# A nanobody against a bacterial Lrp/AsnC family regulator

A glycine sits in the middle of a helix on the target, a bacterial transcriptional regulator of the Lrp/AsnC family. Having no side chain, it leaves a gap among bulky hydrophobic neighbors, close to the edge of a β-sheet. All structures and outcomes described here are computed predictions, untested by experiment.

Target sequence: MSVEAYVFIECDHSRSREVHDKLMKIAGVKEAKIVTGPYDIIAVVAASNFKVMGEVVISKIQKLNYVKRTLTNVIME

Starting nanobody: QVQLQESGGGLVQAGGSLRLSCAASGTIRRIYISGWYRQAPGKERELVASISSDGSTNYADSVKGRFTISRDNAKNTVYLQMNSLKPEDTAVYYCAVFDLINPRRMQFRFYWGQGTQVTVSS

This is the structural model for those sequences.
């Protein structure tokens, strides 16, 4: 079963473009957009299962400099 | 809310061992992945080790064979056993969890600890 999730990413101020560019190089990140509101970036992560999705967040996204907090909502459509 | 408390850091001679602990408290639903990151001055943050809810582990190449991650689910505590320490292991070590905070809506939140200093002298 494959899964997709929206990952809401808060970054250090003024660093959203740098984080966005690095996100787009991560396998499993289908897209990323800099947005307004309480988070700075919304990414779409696609993975073969929830374990792989969690690994993308933990090992690829959260390790990036300037990434502070993330919230992950699985897409249920 | 979830609070993470790291302990076990300190100063150690090269070749020595340390065991880091991270106790999670507060409103925890189901920790899906736990991990340890480290960051040395002037360096990028590195995921050192992780352990998933099914028990599977991952390690950075730089620590394979020397570090072991484990957990005690009853205590919501994750451990990092660090053996054969090298000066290159000097960093602030951060505990982190990826928590399934709403299983009906499939929502996860990432939590950081405050970090604990590990210094390995040559």
């Amino acid at each position: 079963m494959s899964v997709e999730a929206y990952v809401f990413i808060e970054c250090d101020h003024s660093r959203s473009r740098e984080v966005h560019d690095k996100l787009m190089k991560i396998a499993g990140v289908k897209e990323a957009k800099i947005v307004t509101g309480p988070y700075d970036i919304i990414a779409v992560v696609a993975a073969s299962n929830f374990k792989v999705m969690g690994e993308v967040v933990i090992s690829k996204i959260q390790k990036l400099n300037y990434v502070k907090r993330t919230l992950t909502n699985v897409i249920m459509e | 809310q979830v609070q993470l408390q790291e302990s076990g850091g300190g100063l150690v001679q090269a070749g020595g061992s340390l065991r880091l602990s991270c106790a999670a408290s507060g409103t925890i639903r189901r920790i899906y992945i736990s991990g340890w990151y480290r960051q040395a001055p002037g360096k990028e943050r590195e995921l050192v080790a992780s352990i998933s809810s099914d028990g599977s582990t991952n390690y950075a190449d730089s620590v394979k064979g020397r570090f072991t991650i484990s957990r005690d689910n009853a205590k919501n505590t994750v451990y990092l056993q660090m053996n054969s320490l090298k000066p290159e292991d000097t960093a602030v070590y951060y505990c982190a969890v990826f928590d399934l905070i709403n299983p009906r809506r499939m929502q996860f939140r990432f939590y950081w600890g405050q970090g604990t200093q590990v210094t390995v002298s040559s």

Residues are numbered sequentially along each chain, not by an antibody scheme. The glycine is target G54, on a helical face with F50, K51, M53, E55, I58, S59, Q62 and K63. Beside it, target T70 to V74 form a strand that pairs with the binder's CDR3 loop through backbone hydrogen bonds. Each variant is made from the best design so far and compared with it.

## Between the helix and the strand

The first variant combines Y32->N in CDR1 with F98->H in CDR3 and is predicted to bind far worse. Binder Y32 originally rests on target F50, while binder F98 covers target M53, G54, V57, I58 and T72. With smaller, more polar side chains at both positions, no reliable binding mode emerges. Lost hydrophobic contact is a plausible cause, but the blame cannot be divided, and the starting design stays.

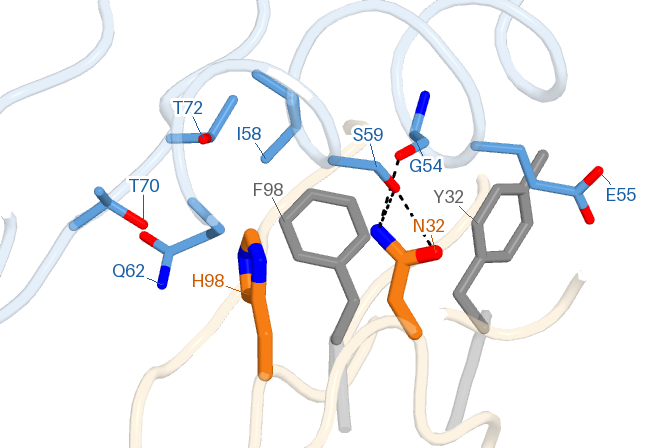
Y32->N and F98->H near target G54, I58 and T72, with old side chains in gray, new ones in orange and target residues in blue. Throughout, dashed lines are the polar contacts of just the one model drawn; the discussion ignores those that don't recur across predictions.

Predicted binding after F98->W alone is far stronger. The tryptophan keeps the contacts with target G54, I58 and T72, and the nanobody settles into a new position. Binder I33 moves from target G54 and I58 to K51 and E55, and binder Y37 switches its hydrogen bond from the backbone of target I58 to that of E55. The broader ring probably fills the space over the glycine better. W98 is carried forward.

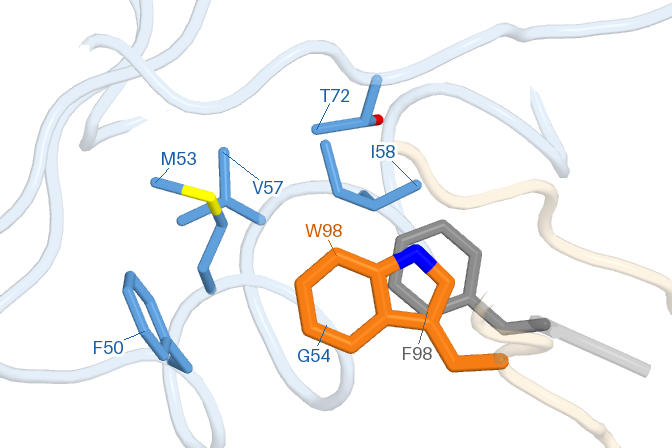
F98->W among target F50, M53, G54, V57, I58 and T72.

The modelled effect of W98->L on binding is severely detrimental. The tryptophan's packing on target G54, I58 and T72 gives way to a complex with no dependable placement. Leucine is hydrophobic too, so size and flatness seem to matter here, and W98 stays.

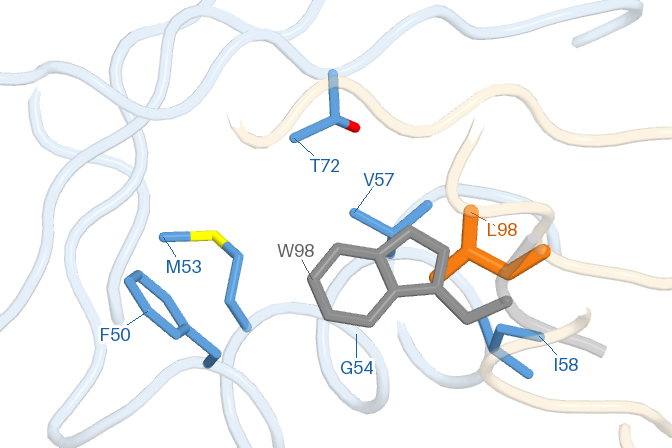
W98->L beside target F50, M53, G54, V57, I58 and T72.

Carrying W98->L together with P103->A, the binder is predicted to be greatly impaired. Leucine touches target G54 and I58 but misses T72, and the nanobody shifts, breaking the hydrogen bonds from binder Y37 and S50 to target E55. Binder position 103 has no lasting contact as either proline or alanine. The alanine does not appear to make up for the missing ring, and neither substitution is kept.

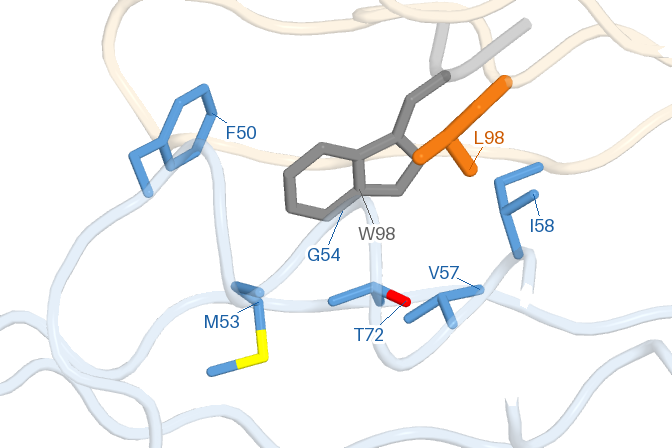
W98->L, from the variant with P103->A, near target G54, I58 and T72.

The CDR3 pair R104->D and M106->P improves predicted affinity. Like the methionine, binder P106 packs on target V74 and shares a backbone hydrogen bond with it, although it gives up target F50. Binder F108 gains packing on target T72, and the backbone of binder F110 bonds to target Q62. Position 104 makes no persistent contact before or after. Proline may stiffen the loop in a useful shape, but the charge reversal could also contribute. Both are carried forward.

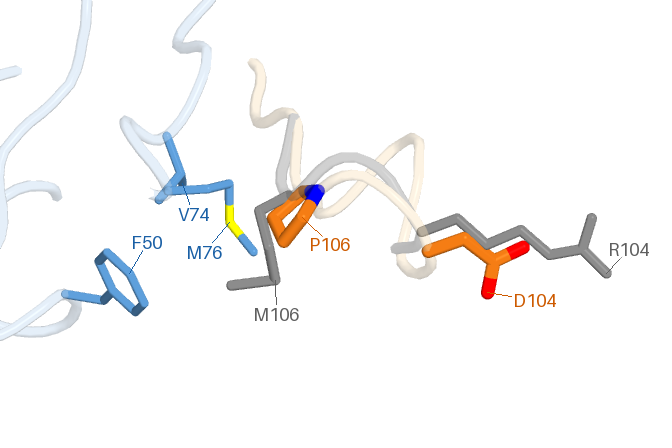
R104->D and M106->P, with target F50, V74 and M76.

## Around the charged residues of the helix

The S52->Q variant, altered in CDR2, is expected to bind about as well as the best design so far. Serine only grazes target K51, whereas the longer glutamine packs against it. Contact with a flexible surface lysine may simply be worth little, and S52 remains.

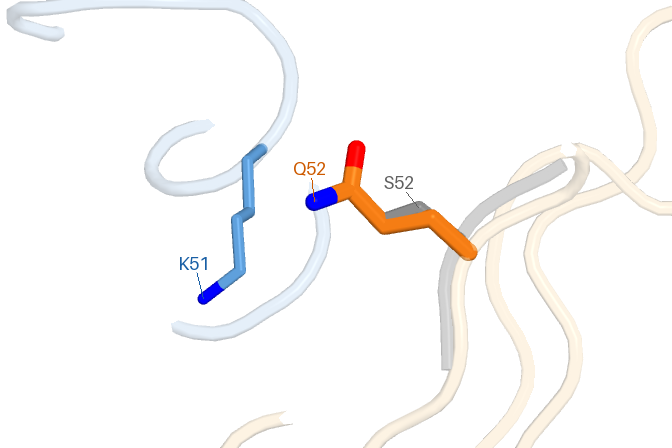
S52->Q next to target K51.

Computed binding after W98->L, now in the design containing D104 and P106, is far weaker. Leucine retains target G54 but loses I58 and T72. The nanobody shifts again, and binder Y37 and S50 let go of target E55. The altered loop apparently still depends on the large ring, so W98 stays.

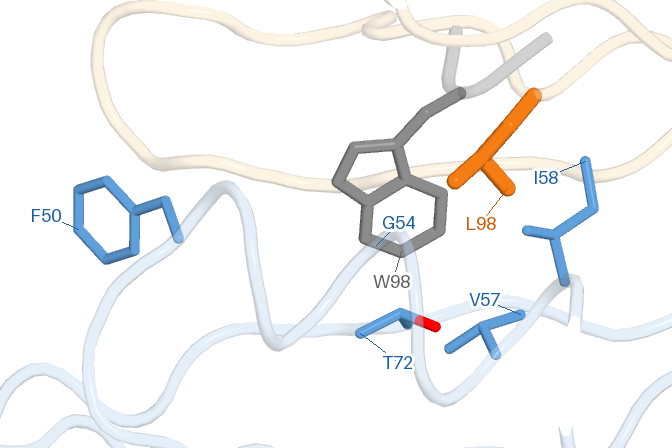
W98->L in the design with D104 and P106, near target F50, G54, V57, I58 and T72.

The joint effect of S52->E and N58->E on predicted binding is unfavorable. Both original CDR2 residues lie at the fringe of the interface. Binder E52 now forms a salt bridge with target K51, but binder E58 puts a negative charge near target E55, and binder Y37 loses its bond to the E55 backbone. Repulsion may outweigh the new attraction, though the substitutions are not tested separately. Both are dropped.

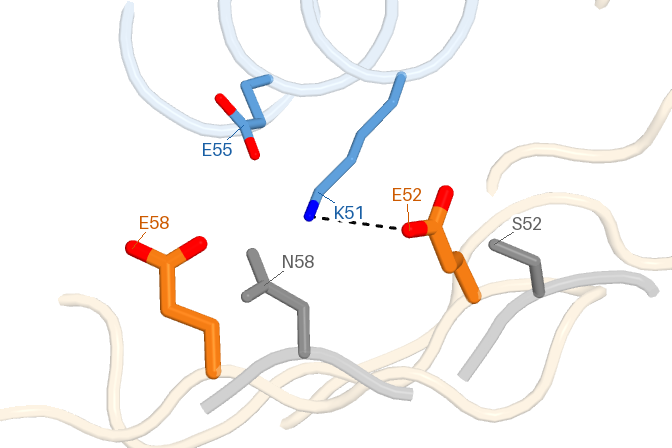
S52->E and N58->E facing target K51 and E55.

With S50->K, the binder is predicted to be much poorer than the best design so far. Binder S50 hydrogen-bonds to target E55. Lysine might seem a natural partner for that glutamate, yet it packs against the residue and bonds to its backbone without forming a salt bridge, while binder Y37 loses its own bond there. The long side chain probably crowds a spot suited to a short one. S50 is retained.

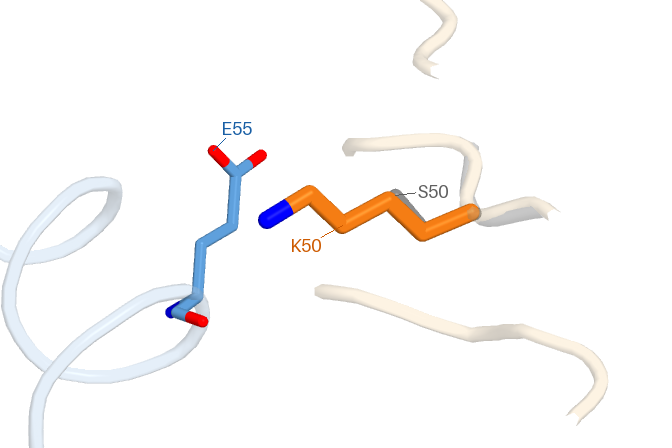
S50->K at target E55, with the old binder laid onto the new pose.

For I33->V in CDR1, computed affinity rises. Valine packs on target K51 and E55 just as isoleucine does, and the differences appear elsewhere. Binder Y32 gains target K51, and binder W98 adds packing on target M53 and a hydrogen bond to the backbone of target F50, although binder F108 loses its packing on target T72. Removing one carbon may let the tryptophan seat more closely. V33 is carried forward.

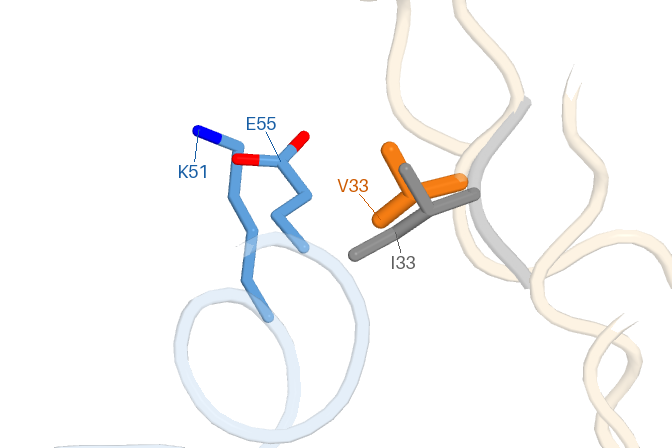
I33->V against target K51 and E55.

## Along CDR3 and the rim of the site

The Q107->R variant is predicted to bind far worse. Like glutamine, arginine packs on target L71 and hydrogen-bonds to target N73, so the local contacts do not explain the loss. Farther away, binder Y32 and V33 leave target K51, and binder Y37 loses the backbone of target E55. Q107 stays.

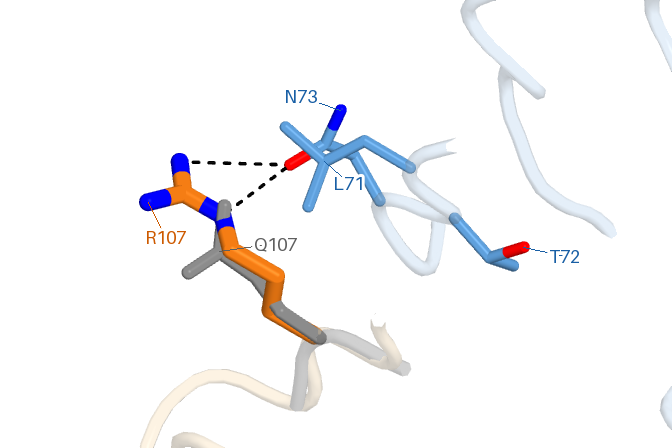
Q107->R beside target L71, T72 and N73.

Modelled binding after W98->M with F110->S is much weaker. Methionine touches target G54, V57 and T72 but lacks the tryptophan's contacts with F50, M53 and I58. Binder F110 had covered target G54, I58, S59 and Q62, whereas serine offers only hydrogen bonds, to target Q62 and T70. The nanobody shifts. Polar bonds seem a poor exchange for the aromatic packing, although neither substitution can be singled out, and both are discarded.

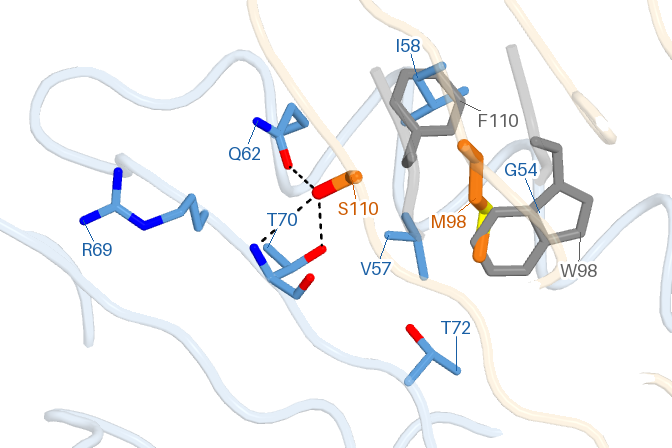
W98->M and F110->S among target G54, V57, I58, Q62, T70 and T72.

The predicted effect of Y111->N is strongly detrimental. Binder Y111 only brushes target Q62, and asparagine makes no stable contact. Even so, the nanobody moves, returning binder V33 to target G54 and I58 and binder Y37 to the I58 backbone, much as in the starting arrangement. The tyrosine may support the shape of CDR3, something its target contacts cannot show. It is kept.

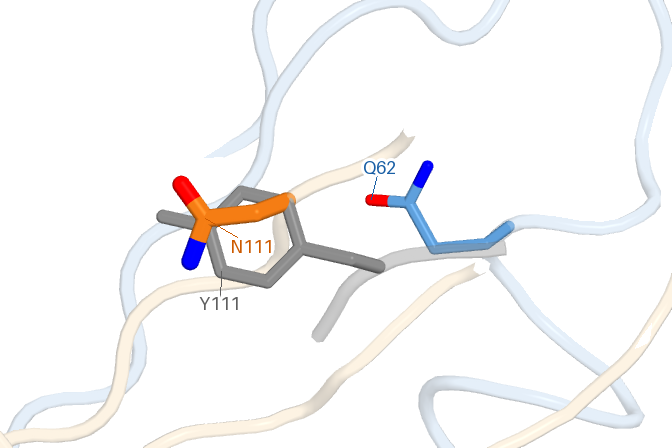
Y111->N near target Q62.

Carrying S52->D in CDR2, the binder is expected to be severely weakened. Where serine lightly touched target K51, aspartate forms no salt bridge and lies close to the like charge of target E55. Binder V33 and Y37 both lose E55. Repulsion fits the earlier variants here, since glutamine is uncharged and the longer glutamate can reach K51. S52 stays.

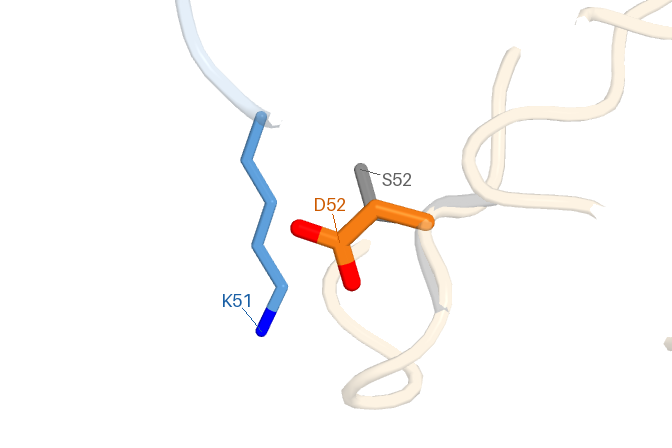
S52->D near target K51, with the old binder laid onto the new pose.

For F108->Y, predicted affinity falls sharply. Tyrosine keeps the backbone hydrogen bond with target T72 and the packing on V74, and it also packs on T72. However, it loses target F50, and binder W98 loses target M53. The added hydroxyl probably fits badly in this hydrophobic corner, so F108 is retained.

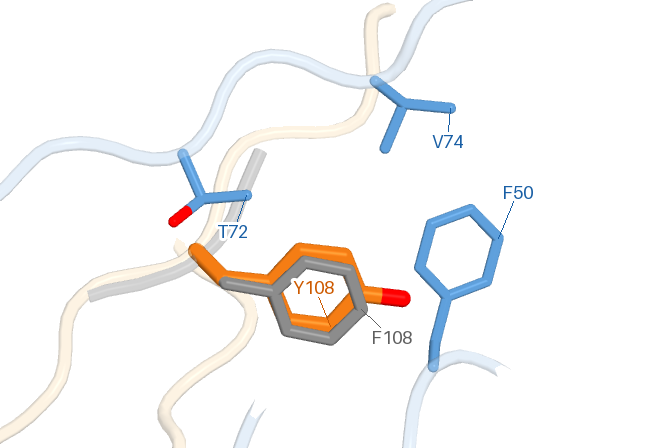
F108->Y among target F50, T72 and V74.

The W98->I variant is predicted to bind far worse. Tryptophan bonds to the backbone of target F50 and packs on M53, G54, I58 and T72, while with isoleucine no convincing complex forms. As with leucine, a branched aliphatic side chain seems unable to stand in for the broad ring. W98 stays.

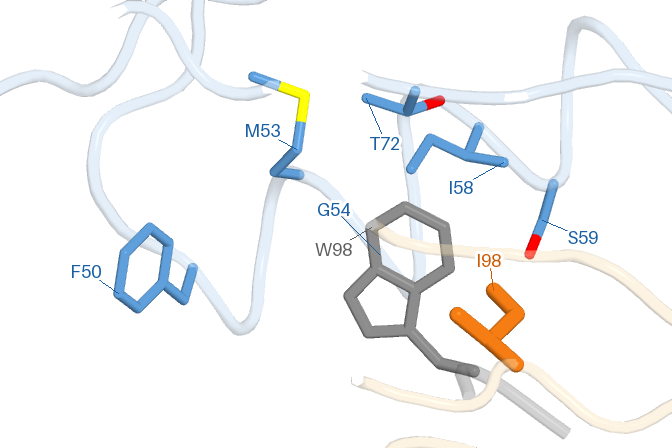
W98->I near target F50, M53, G54, I58 and T72.

Computed binding after Y111->R is far weaker. The tyrosine's glancing contact with target Q62 disappears, the nanobody shifts, and binder V33 again trades target K51 and E55 for G54 and I58. Since a small neutral residue and a long charged one behave alike, losing the tyrosine is the likelier cause. Y111 is kept.

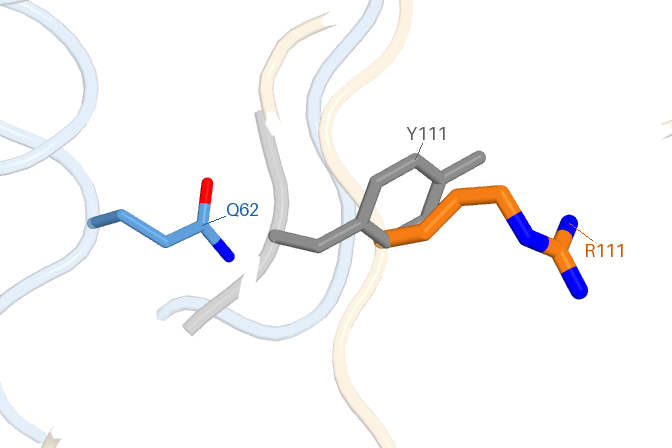
Y111->R near target Q62.

## What the target wants

The best design overall carries I33->V, F98->W, R104->D and M106->P. Its interface is modelled with confidence, and it is predicted to bind far better than the starting nanobody.

Final nanobody: QVQLQESGGGLVQAGGSLRLSCAASGTIRRIYVSGWYRQAPGKERELVASISSDGSTNYADSVKGRFTISRDNAKNTVYLQMNSLKPEDTAVYYCAVWDLINPDRPQFRFYWGQGTQVTVSS

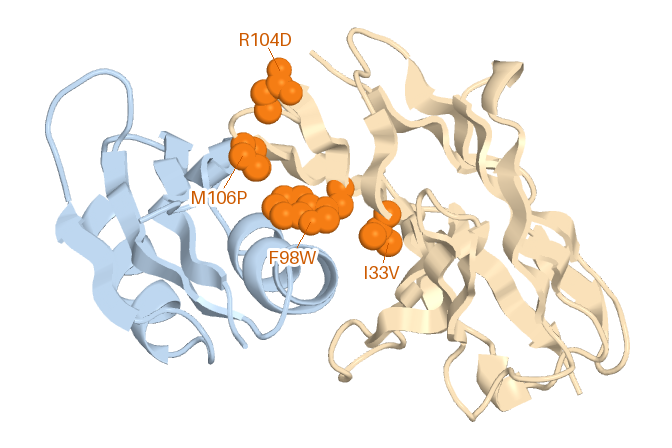
The final complex, with the target in pale blue, the binder in pale orange and side chains that differ from the start as orange spheres.

Above all, the predictions favor a broad aromatic ring over target G54. Tryptophan at binder position 98 reaches target M53, I58, T72 and the F50 backbone, and it outperforms phenylalanine, leucine and isoleucine. Binder F108 covers target F50 and V74, where a tyrosine hydroxyl is disfavored, and binder F110 lies along the helix from G54 to Q62.

Along the target strand, the favored design has backbone hydrogen bonds from binder P106 to V74 and from binder F108 to T72, with glutamine rather than arginine at 107 facing target L71 and N73. Binder Y111 is best preserved despite its minimal contact.

Near target K51 and E55, the predictions favor compact, uncharged side chains: valine at binder 33, serine at 50, and serine or the longer but neutral glutamine at 52. They also favor keeping binder Y37 bonded to the E55 backbone, a contact lost in many of the poorer variants. They argue against lysine at 50, acidic groups close to target E55, and any smaller aliphatic replacement for the tryptophan over the glycine.